The target is the bifunctional chorismate mutase/prephenate dehydratase (pheA) of Buchnera aphidicola subsp. Baizongia pistaciae.

Target sequence: MTLKNALLAFRNAINILDKNLINLLAKRKQLSLNIAHTKVKNNYPVRDIEREQMLLKNLTILGEKHFLNKKYIESLFSIILEDSVLTQKKWIKKYNLNKYKLEKISFLGSFGSYSHLAAQKYAKKHSKILTDKIYKNFSDVITSVEQQQSTYAILPIENQSSGLIIEVYKLLQKTPLFIIGNIYIHANHCLLAKKYTPILKIQKIYSHIQPFKQCSKFISLFPNWKLSNTTSTSEAIQHVAKENDNTIAALGNESYGELNKLEVIAKNISNKRNNITQFIILAQKKTYITNKKTHLKTIILISKKNENCEKIIRNILHKNKITLLKLKYYVTSKVLLEKIFFIEIENIYCIKHILKQFTIEIKCIKILGCF

Starting nanobody, numbered sequentially along the chain: QVQLVESGGGVVQPGRSLRLSCAASGFTFDYYDMGWYRQAPGKQRELVASIRSQGDVTVYAFSVKGRFTISRDNSKNTMYLQMNSLKPEDTAVYYCARGYHYSDEYWFSVWGQGTQVTVSS

Predicted complex (target, then binder):
């Protein structure tokens, strides 16, 4: 073995040890975060000088047993301990701000509805803690964000079975709010019952009429089942959860069933898998475009009488090689042949150029959102 | 100011027909989905039929499919329920409702006073 080969071997060994040291420091930092959780729950102070001094004493004794200088160990672990205190302080400050200043999300629906599920999915996707605010109509949902009573609104805009939700499109025309994202929810009906309910013991199923139709093939496998209509799938789930009866079940969404401590007896029991609802998120502030994302969406509202408007839109997009993701419209006046167009495009770095072209050729344009 | 007024109820013999009407006022009718609900004595209110704001999608309860037809005339702000081959179990108060339906969920928040339909020999 040459002298250079011996040095390389020792340097590689040190590199391995340094990697292990970093991994141990990272694990120690994570335990410090777990300690912060405990301190908040028990109202303990972050800094415990008495315990820190005892720890340093014990570590210097341990270090001396391994022929490490006392001053060296004290300096090293003083740095580590100060980082731990700072990490805990930052975490607790952020926790308290989130606890007392939770952002709110408004929607039409009820606890356990697909609108509620969409709000939860948005919160999880963006690592947010959101307080739910439930309203009885879409106008109040939007107004709650306009008046800063809530931070976000989430609203359905289209469902594959029901089509466009026209009231929401008409409200988007009038609101100064921006679309900052979307969420897609699949209607995945589940058979839900109390824990340890055998499927063969079930005699009566509760749900809204629509899930009964959508799951008719599955239900036909059990011809002795009695079907009971409710006003919503949420009501059906609550009824089954409330009753002390192992012969009843509900059709509804899995997440609401789990919240009501029901067990999923069967999944994916719908006849077809294509019932998707698209939700949008509204907020006061626009989402800023970063230069690292090339597949952002722009949603544009165009108000025009001219029947050539669709051709103009398609020509501008084609000339700029921009993908049209969605084009929808509704008629505002049959007499005046007035239409309102809603378009979704895949946008990239040329958004300003396209806006200029739209403004020149189509005078009544509103940008609803870029996300 | 928002009003839904039902009419066309009455007493009929089994096998006969009735046509219910719902006149709407105080709001833009074609912005909303509409529905018919009914409530028999001692039972919960249940959906009978619903119709999308543009009239292009209809939903019926299993118990009335093939016998009842929901329709709307947006120019007259009116919704209809044609009820054919009536049965004693169709006896209920029928309510007009305004709201939304999407996916498997229905969000009706404005209701009429109801009209009685009685099917008896």
């Amino acid at each position: 073995m040459t002298l250079k080969n011996a040095l390389l071997a020792f340097r590689n060994a040190i590199n391995i040890l340094d990697k292990n040291l970093i991994n141990l420091l990272a694990k120690r930092k994570q335990l410090s975060l777990n300690i912060a959780h405990t301190k908040v729950k028990n109202n303990y102070p972050v800094r415990d000088i008495e315990r820190e001094q005892m720890l340093l004493k014990n570590l210097t004794i341990l270090g001396e047993k391994h022929f490490l200088n006392k001053k060296y160990i004290e300096s090293l672990f003083s740095i580590i301990l100060e980082d731990s205190v700072l990490t805990q302080k930052k975490w607790i400050k952020k926790y308290n701000l989130n606890k007392y200043k939770l952002e709110k999300i408004s929607f039409l629906g009820s606890f356990g509805s697909y609108s509620h599920l969409a709000a939860q999915k948005y919160a999880k996707k963006h690592s947010k803690i959101l307080t739910d605010k439930i309203y009885k109509n879409f106008s109040d949902v939007i107004t709650s964000v306009e008046q800063q009573q809530s931070t976000y609104a989430i609203l359905p805009i289209e469902n594959q079975s029901s089509g466009l939700i026209i009231e929401v499109y008409k409200l988007l025309q009038k609101t100064p709010l921006f679309i900052i994202g979307n969420i897609y929810i699949h209607a995945n009906h589940c058979l839900l019952a109390k824990k340890y309910t055998p499927i063969l013991k079930i005699q009566k199923i509760y749900s809204h009429i629509q899930p009964f139709k959508q799951c008719s093939k599955f239900i036909s496998l059990f011809p002795n089942w009695k079907l009971s209509n409710t006003t919503s799938t949420s009501e059906a789930i609550q009824h089954v959860a409330k009753e002390n009866d192992n012969t009843i079940a509900a059709l509804g969404n899995e997440s609401y069933g789990e919240l009501n401590k029901l067990e999923v007896i069967a999944k994916n029991i719908s006849n077809k898998r294509n019932n998707i609802t698209q939700f949008i998120i509204l907020a006061q502030k626009k989402t800023y475009i970063t230069n690292k994302k090339t597949h952002l969406k722009t949603i544009i509202l165009i108000s025009k009488k001219n029947e050539n408007c669709e051709k103009i839109i398609r020509n501008i997009l084609h000339k700029n090689k921009i993908t049209l993701l969605k084009l929808k419209y509704y008629v505002t006046s049959k007499v005046l042949l007035e239409k309102i167009f809603f378009i979704e495009i895949e946008n990239i770095y040329c958004i300003k150029h396209i806006l200029k072209q739209f403004t020149i050729e189509i005078k009544c344009i509103k940008i609803l959102g870029c996300f | 100011q928002v009003q839904l007024v039902e009419s066309g109820g009455g007493v009929v013999q089994p096998g006969r027909s009735l046509r219910l009407s719902c006149a709407a006022s105080g709001f833009t009718f074609d912005y909303y989905d509409m529905g018919w609900y009914r409530q028999a004595p001692g039972k919960q209110r249940e959906l009978v039929a619903s119709i999308r704001s543009q009239g292009d999608v209809t939903v019926y309860a299993f118990s009335v499919k093939g016998r009842f037809t929901i329709s709307r005339d947006n120019s007259k702000n009116t919704m209809y329920l044609q009820m054919n081959s009536l049965k004693p179990e169709d006896t209920a108060v029928y309510y007009c409702a305004r709201g939304y339906h999407y996916s498997d969920e229905y969000w009706f928040s404005v209701w009429g006073q109801g009209t009685q339909v009685t099917v008896s020999s």

All structures and effects described here are computed predictions, and none has been confirmed by experiment.

The first step replaces V with I at position 57 in the binder's CDR2, where valine makes no lasting contact with the target. Predicted binding is essentially unchanged, and the starting sequence remains the working design. I57 only grazes target S162, so one extra carbon probably adds little. Elsewhere, binder L47 meets target T231 and binder S109 hydrogen-bonds to the backbone of target K136, without evident benefit.

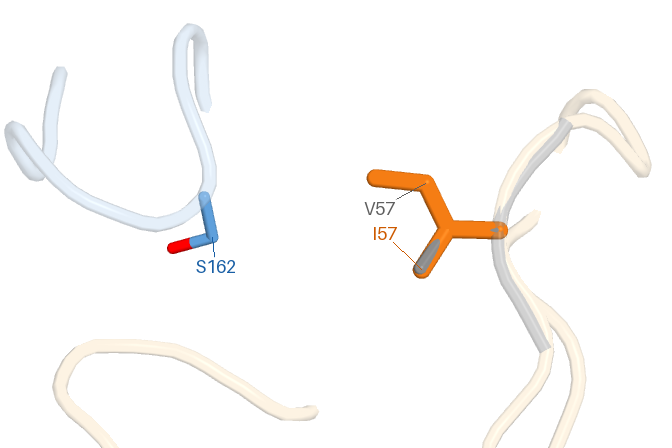
V to I at position 57 near target S162, with the old binder overlaid on the new pose, the old side chain gray, the new one orange and the target blue. The close-ups each come from a single predicted structure, whose polar contacts are dashed; the text follows the consensus of the predictions, so the two can differ.

The next step is E to M at position 105 in CDR3. The glutamate rests against target S113 and Y114 and hydrogen-bonds to the Y114 backbone. The replacement is predicted to destabilize the complex greatly and is dropped. The model cannot place this variant reliably. Methionine has a similar reach but no carboxylate, which suggests that the polar bond matters here.

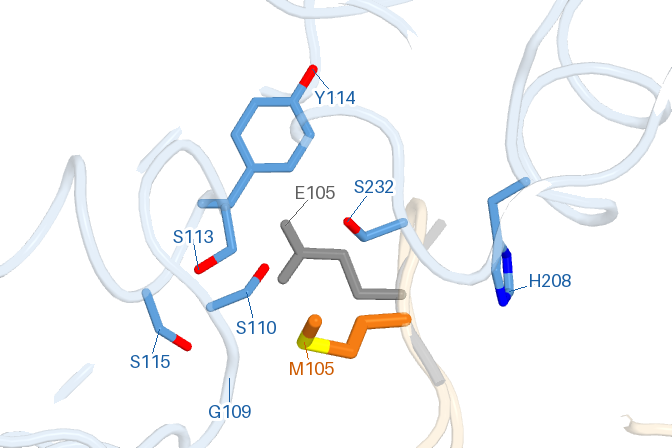
E to M at position 105, with target residues including S113, Y114 and S115.

Step three changes V to Y at position 57, where the valine has no stable partner on the target. Predicted binding is improved, and this variant becomes the working design. Y57 lies against target S162 and hydrogen-bonds to target Q210. The long, hydroxyl-tipped ring apparently spans a gap that valine and isoleucine cannot.

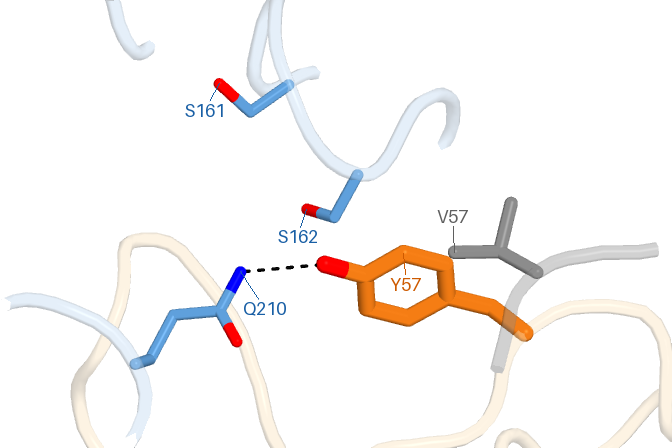
V to Y at position 57, with target S161, S162 and Q210.

Step four combines D to A at position 33 in CDR1 with E to G at position 105. D33 has no consistent target contact, while E105 engages target S113 and Y114. The predicted effect is strongly negative, and neither replacement is kept. No dependable structure emerges. Losing the glutamate side chain is a plausible cause, given the methionine result, although the alanine may contribute.

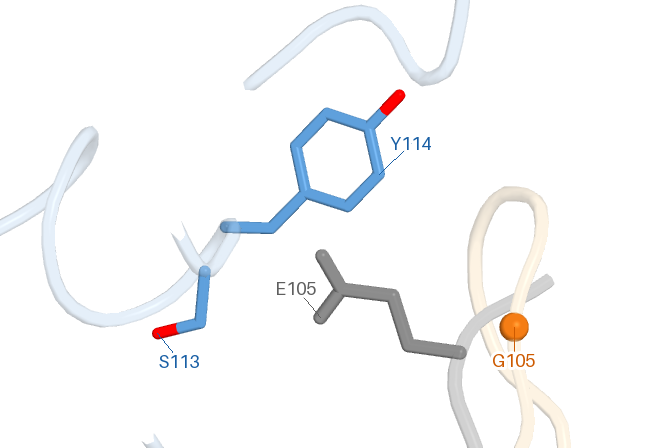
E to G at position 105, with target S113 and Y114.

Next comes Y to K at position 106, a CDR3 tyrosine that leans on target H208. By the model, the variant is much less likely to bind, so Y106 stays. The new contacts are uncertain, but a flexible, charged lysine is probably a poor substitute for a flat ring against the histidine.

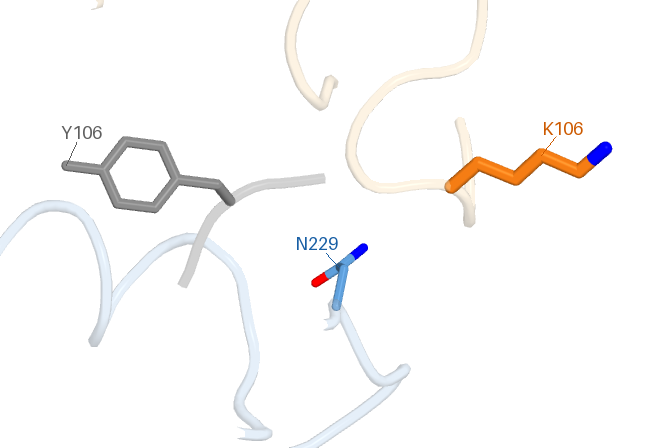
Y to K at position 106, with target N229 and the old binder overlaid on the new pose.

Step six pairs D to H at position 33 with D to L at position 104. D33 lacks a regular partner, whereas D104 in CDR3 touches and hydrogen-bonds to target H189. Predicted binding is far weaker, and the pair is discarded. The binder has no well-defined placement. Leucine cannot supply the aspartate's hydrogen bond, but its effect cannot be separated from that of the bulkier residue at position 33.

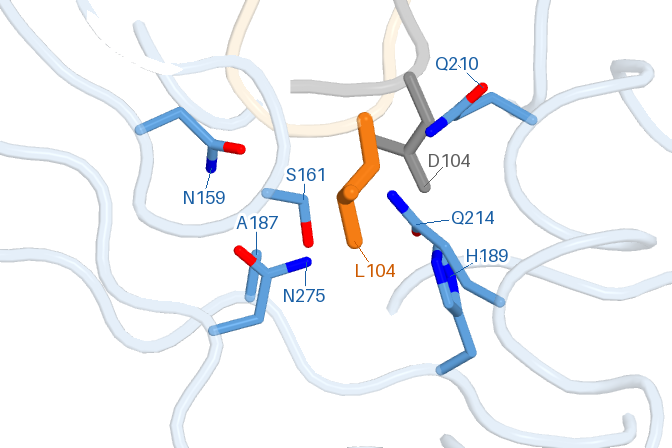
D to L at position 104, with target residues including N159, H189 and Q210.

In step seven, D to G at position 33 accompanies Y to L at position 100. D33 holds no steady contact, but Y100 in CDR3 sits against target L108, N137, F138 and E167. Predicted binding is sharply reduced, and the working design stays as it is. The modelled complex is too uncertain to read. Leucine may cover this broad patch less well than a ring, and glycine may loosen CDR1.

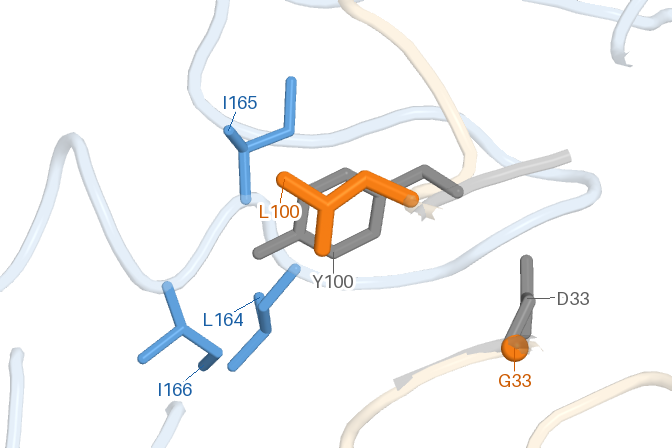
Y to L at position 100 and D to G at position 33, with target L164, I165 and I166 and the old binder overlaid on the new pose.

Step eight introduces D to S at position 33 and V to D at position 59. D33 has no persistent partner, and V59 in CDR2 only brushes target I209 and Q210. Together the replacements are predicted to stabilize the complex greatly, and both join Y57 in the working design. S33 hydrogen-bonds to target E167 through its backbone and side chain, while D59 touches and hydrogen-bonds to target Q210. Binder S53 also gains a backbone hydrogen bond to target E167, and binder S103 settles against target N159. Exchanging a negative charge for a small hydrogen-bond donor may let the loops close around E167, though neither replacement is tested alone.

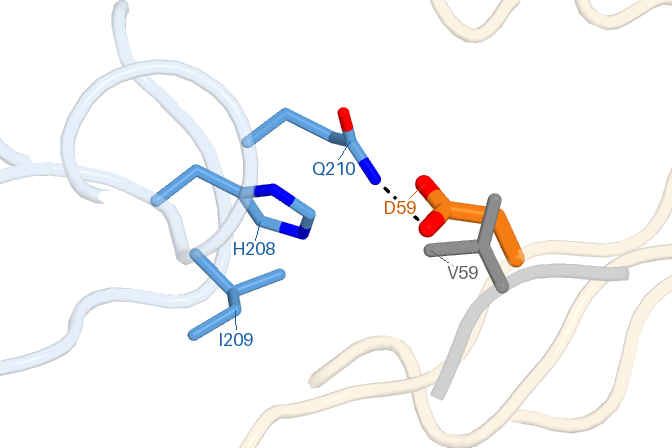
V to D at position 59, with target H208, I209 and Q210.

The following step is S to Y at position 53 in CDR2. This serine nestles against target E167 and hydrogen-bonds to it through both backbone and hydroxyl. The model predicts a large negative effect, and S53 is retained. No trustworthy arrangement is found, possibly because the ring is too large for the close fit around E167.

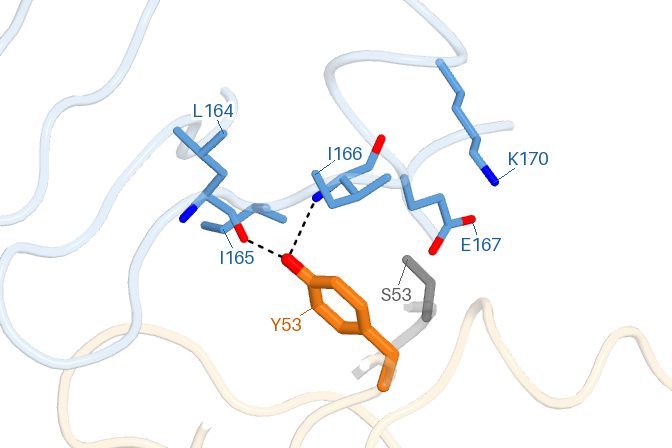
S to Y at position 53, with target residues including I166, E167 and K170.

Step ten makes S to A at position 53 and D to V at position 59, altering residues that hydrogen-bond to target E167 and Q210, respectively. Much weaker binding is predicted, so both are set aside. The new contacts cannot be assigned. Each replacement removes a side-chain hydrogen-bonding group, and either loss or both could be responsible.

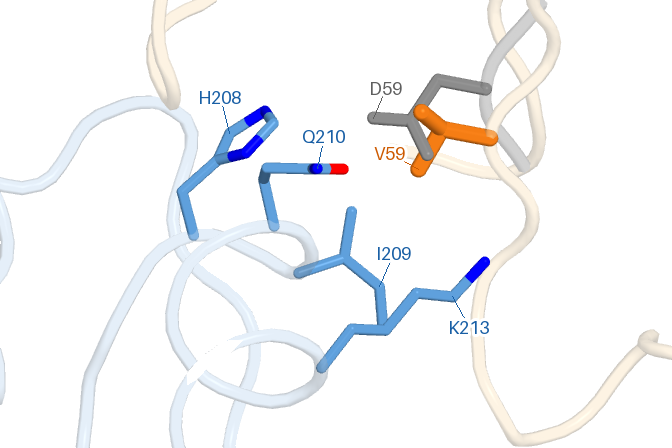
D to V at position 59, with target H208, I209, Q210 and K213.

Step eleven couples Y to R at position 32 with S to N at position 103. Y32 in CDR1 lightly touches target N137 and E167, and S103 in CDR3 contacts and hydrogen-bonds to target N159. The pair is predicted to destabilize the complex severely and is not carried forward. The binder's position is unresolved, leaving the cause unclear, although asparagine may crowd the space beside N159.

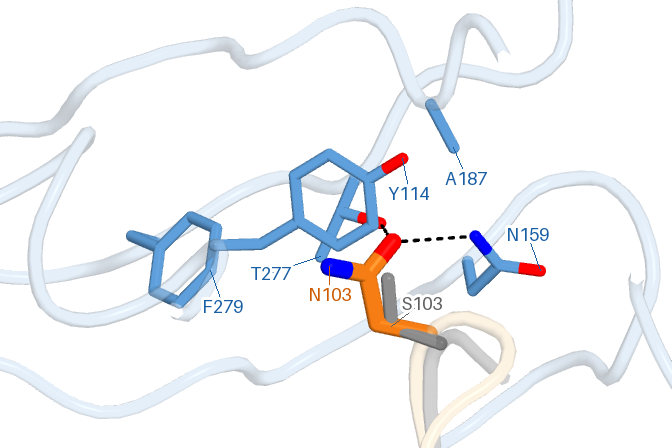
S to N at position 103, with target residues including Y114, N159 and T277.

Step twelve brings Y to I at position 102 and E to I at position 105. Y102 lies among target F138, P156 and I165 and hydrogen-bonds to target S115, while E105 meets target S113 and Y114. This variant is far less likely to bind, by the model, and is dropped. It yields no reliable pose. Isoleucine can make neither side-chain hydrogen bond, but since losing E105 is already costly alone, the share due to Y102 is unknown.

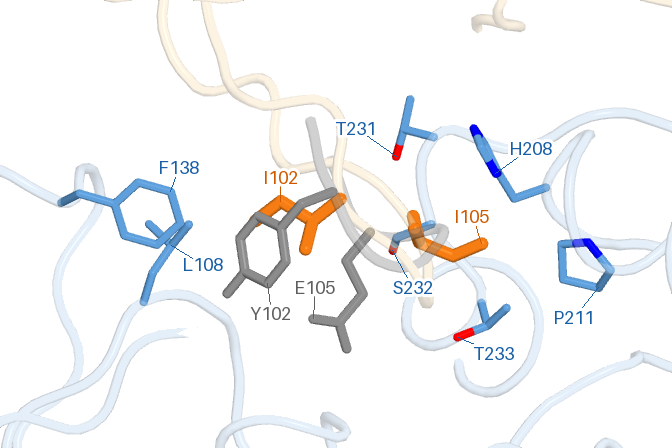
Y to I at position 102 and E to I at position 105, with target residues including L108, F138 and H208.

In step thirteen, S to Q at position 103 comes with W to S at position 107. S103 bonds to target N159, and W107 in CDR3 covers target L108, G109, S110 and S113. Predicted binding is greatly reduced, and both replacements are rejected. The model settles on no clear complex. Serine would give up most of the tryptophan's broad surface, and glutamine may be too long for position 103.

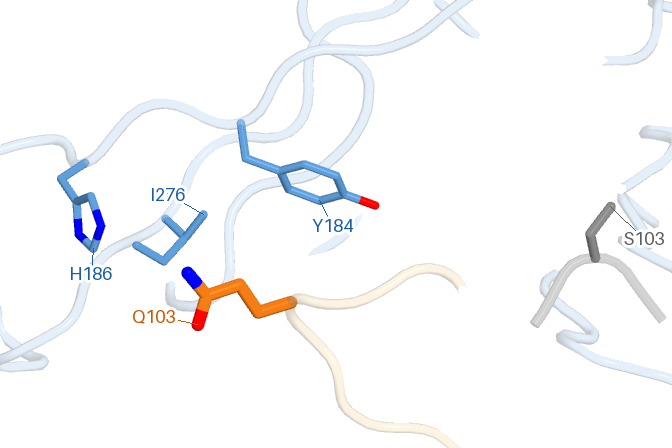
S to Q at position 103, with target Y184, H186 and I276 and the old binder overlaid on the new pose.

Step fourteen joins Q to M at position 54 with S to G at position 103. Q54 in CDR2 rests on target I166, and S103 hydrogen-bonds to target N159. Predicted binding is stronger, and both enter the working design. M54 keeps the contact with I166 and also reaches target K170 and T332, while the G103 backbone hydrogen-bonds to target S162. Methionine probably suits the nonpolar parts of its neighbors, and glycine may ease a tight fit. That would agree with the asparagine and glutamine results, although position 103 is never changed alone.

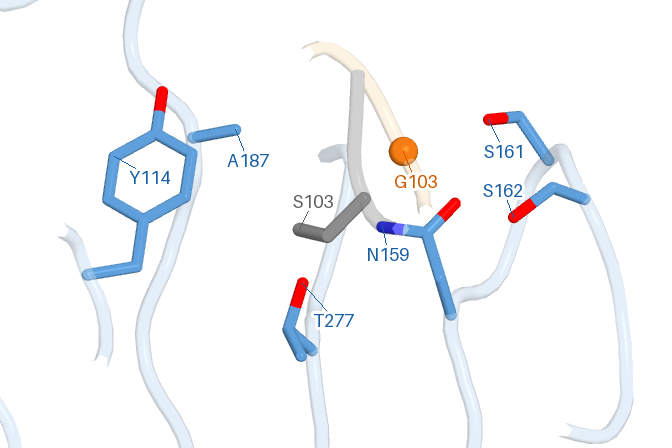
S to G at position 103, with target residues including N159, S161 and S162.

The best design overall carries S33, M54, Y57, D59 and G103, and its predicted binding is much stronger than that of the start.

Its sequence is: QVQLVESGGGVVQPGRSLRLSCAASGFTFDYYSMGWYRQAPGKQRELVASIRSMGDYTDYAFSVKGRFTISRDNSKNTMYLQMNSLKPEDTAVYYCARGYHYGDEYWFSVWGQGTQVTVSS

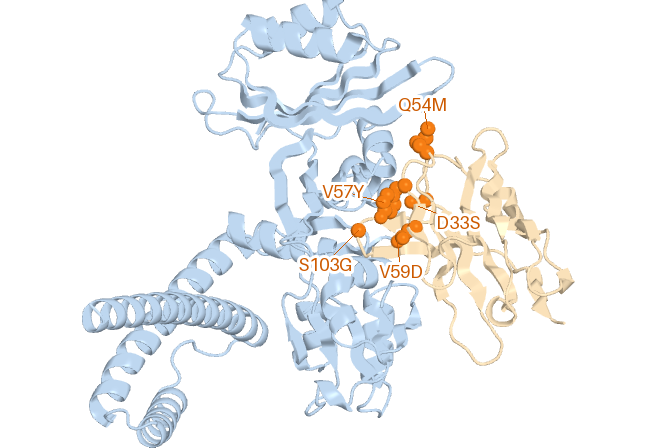
The whole final complex, with the target pale blue, the binder pale orange and the side chains that differ from the start as orange spheres.

Against this target, the predictions favor a CDR3 that combines aromatic surfaces with acidic hydrogen-bond acceptors. Binder Y100 and Y102 both meet target F138, Y106 rests on target H208, and W107 covers the target's L108 to S110 loop. Binder D104 and E105 both hydrogen-bond to target Y114 in the best design. Single replacements support E105 and Y106 most directly, while the evidence for the others comes from pairs.

Around this core, the model prefers serines at binder positions 33 and 53 to hold target E167, and a tyrosine at 57 to reach target S162. The favored combinations also have methionine at 54 beside target I166, glycine at 103, and aspartate at 59, which forms a salt bridge with target K213 in the best design. The predictions argue against removing the contacting CDR3 rings, putting nonpolar residues in place of the hydrogen-bonding acids, and adding bulk at position 53 or, less certainly, at position 103.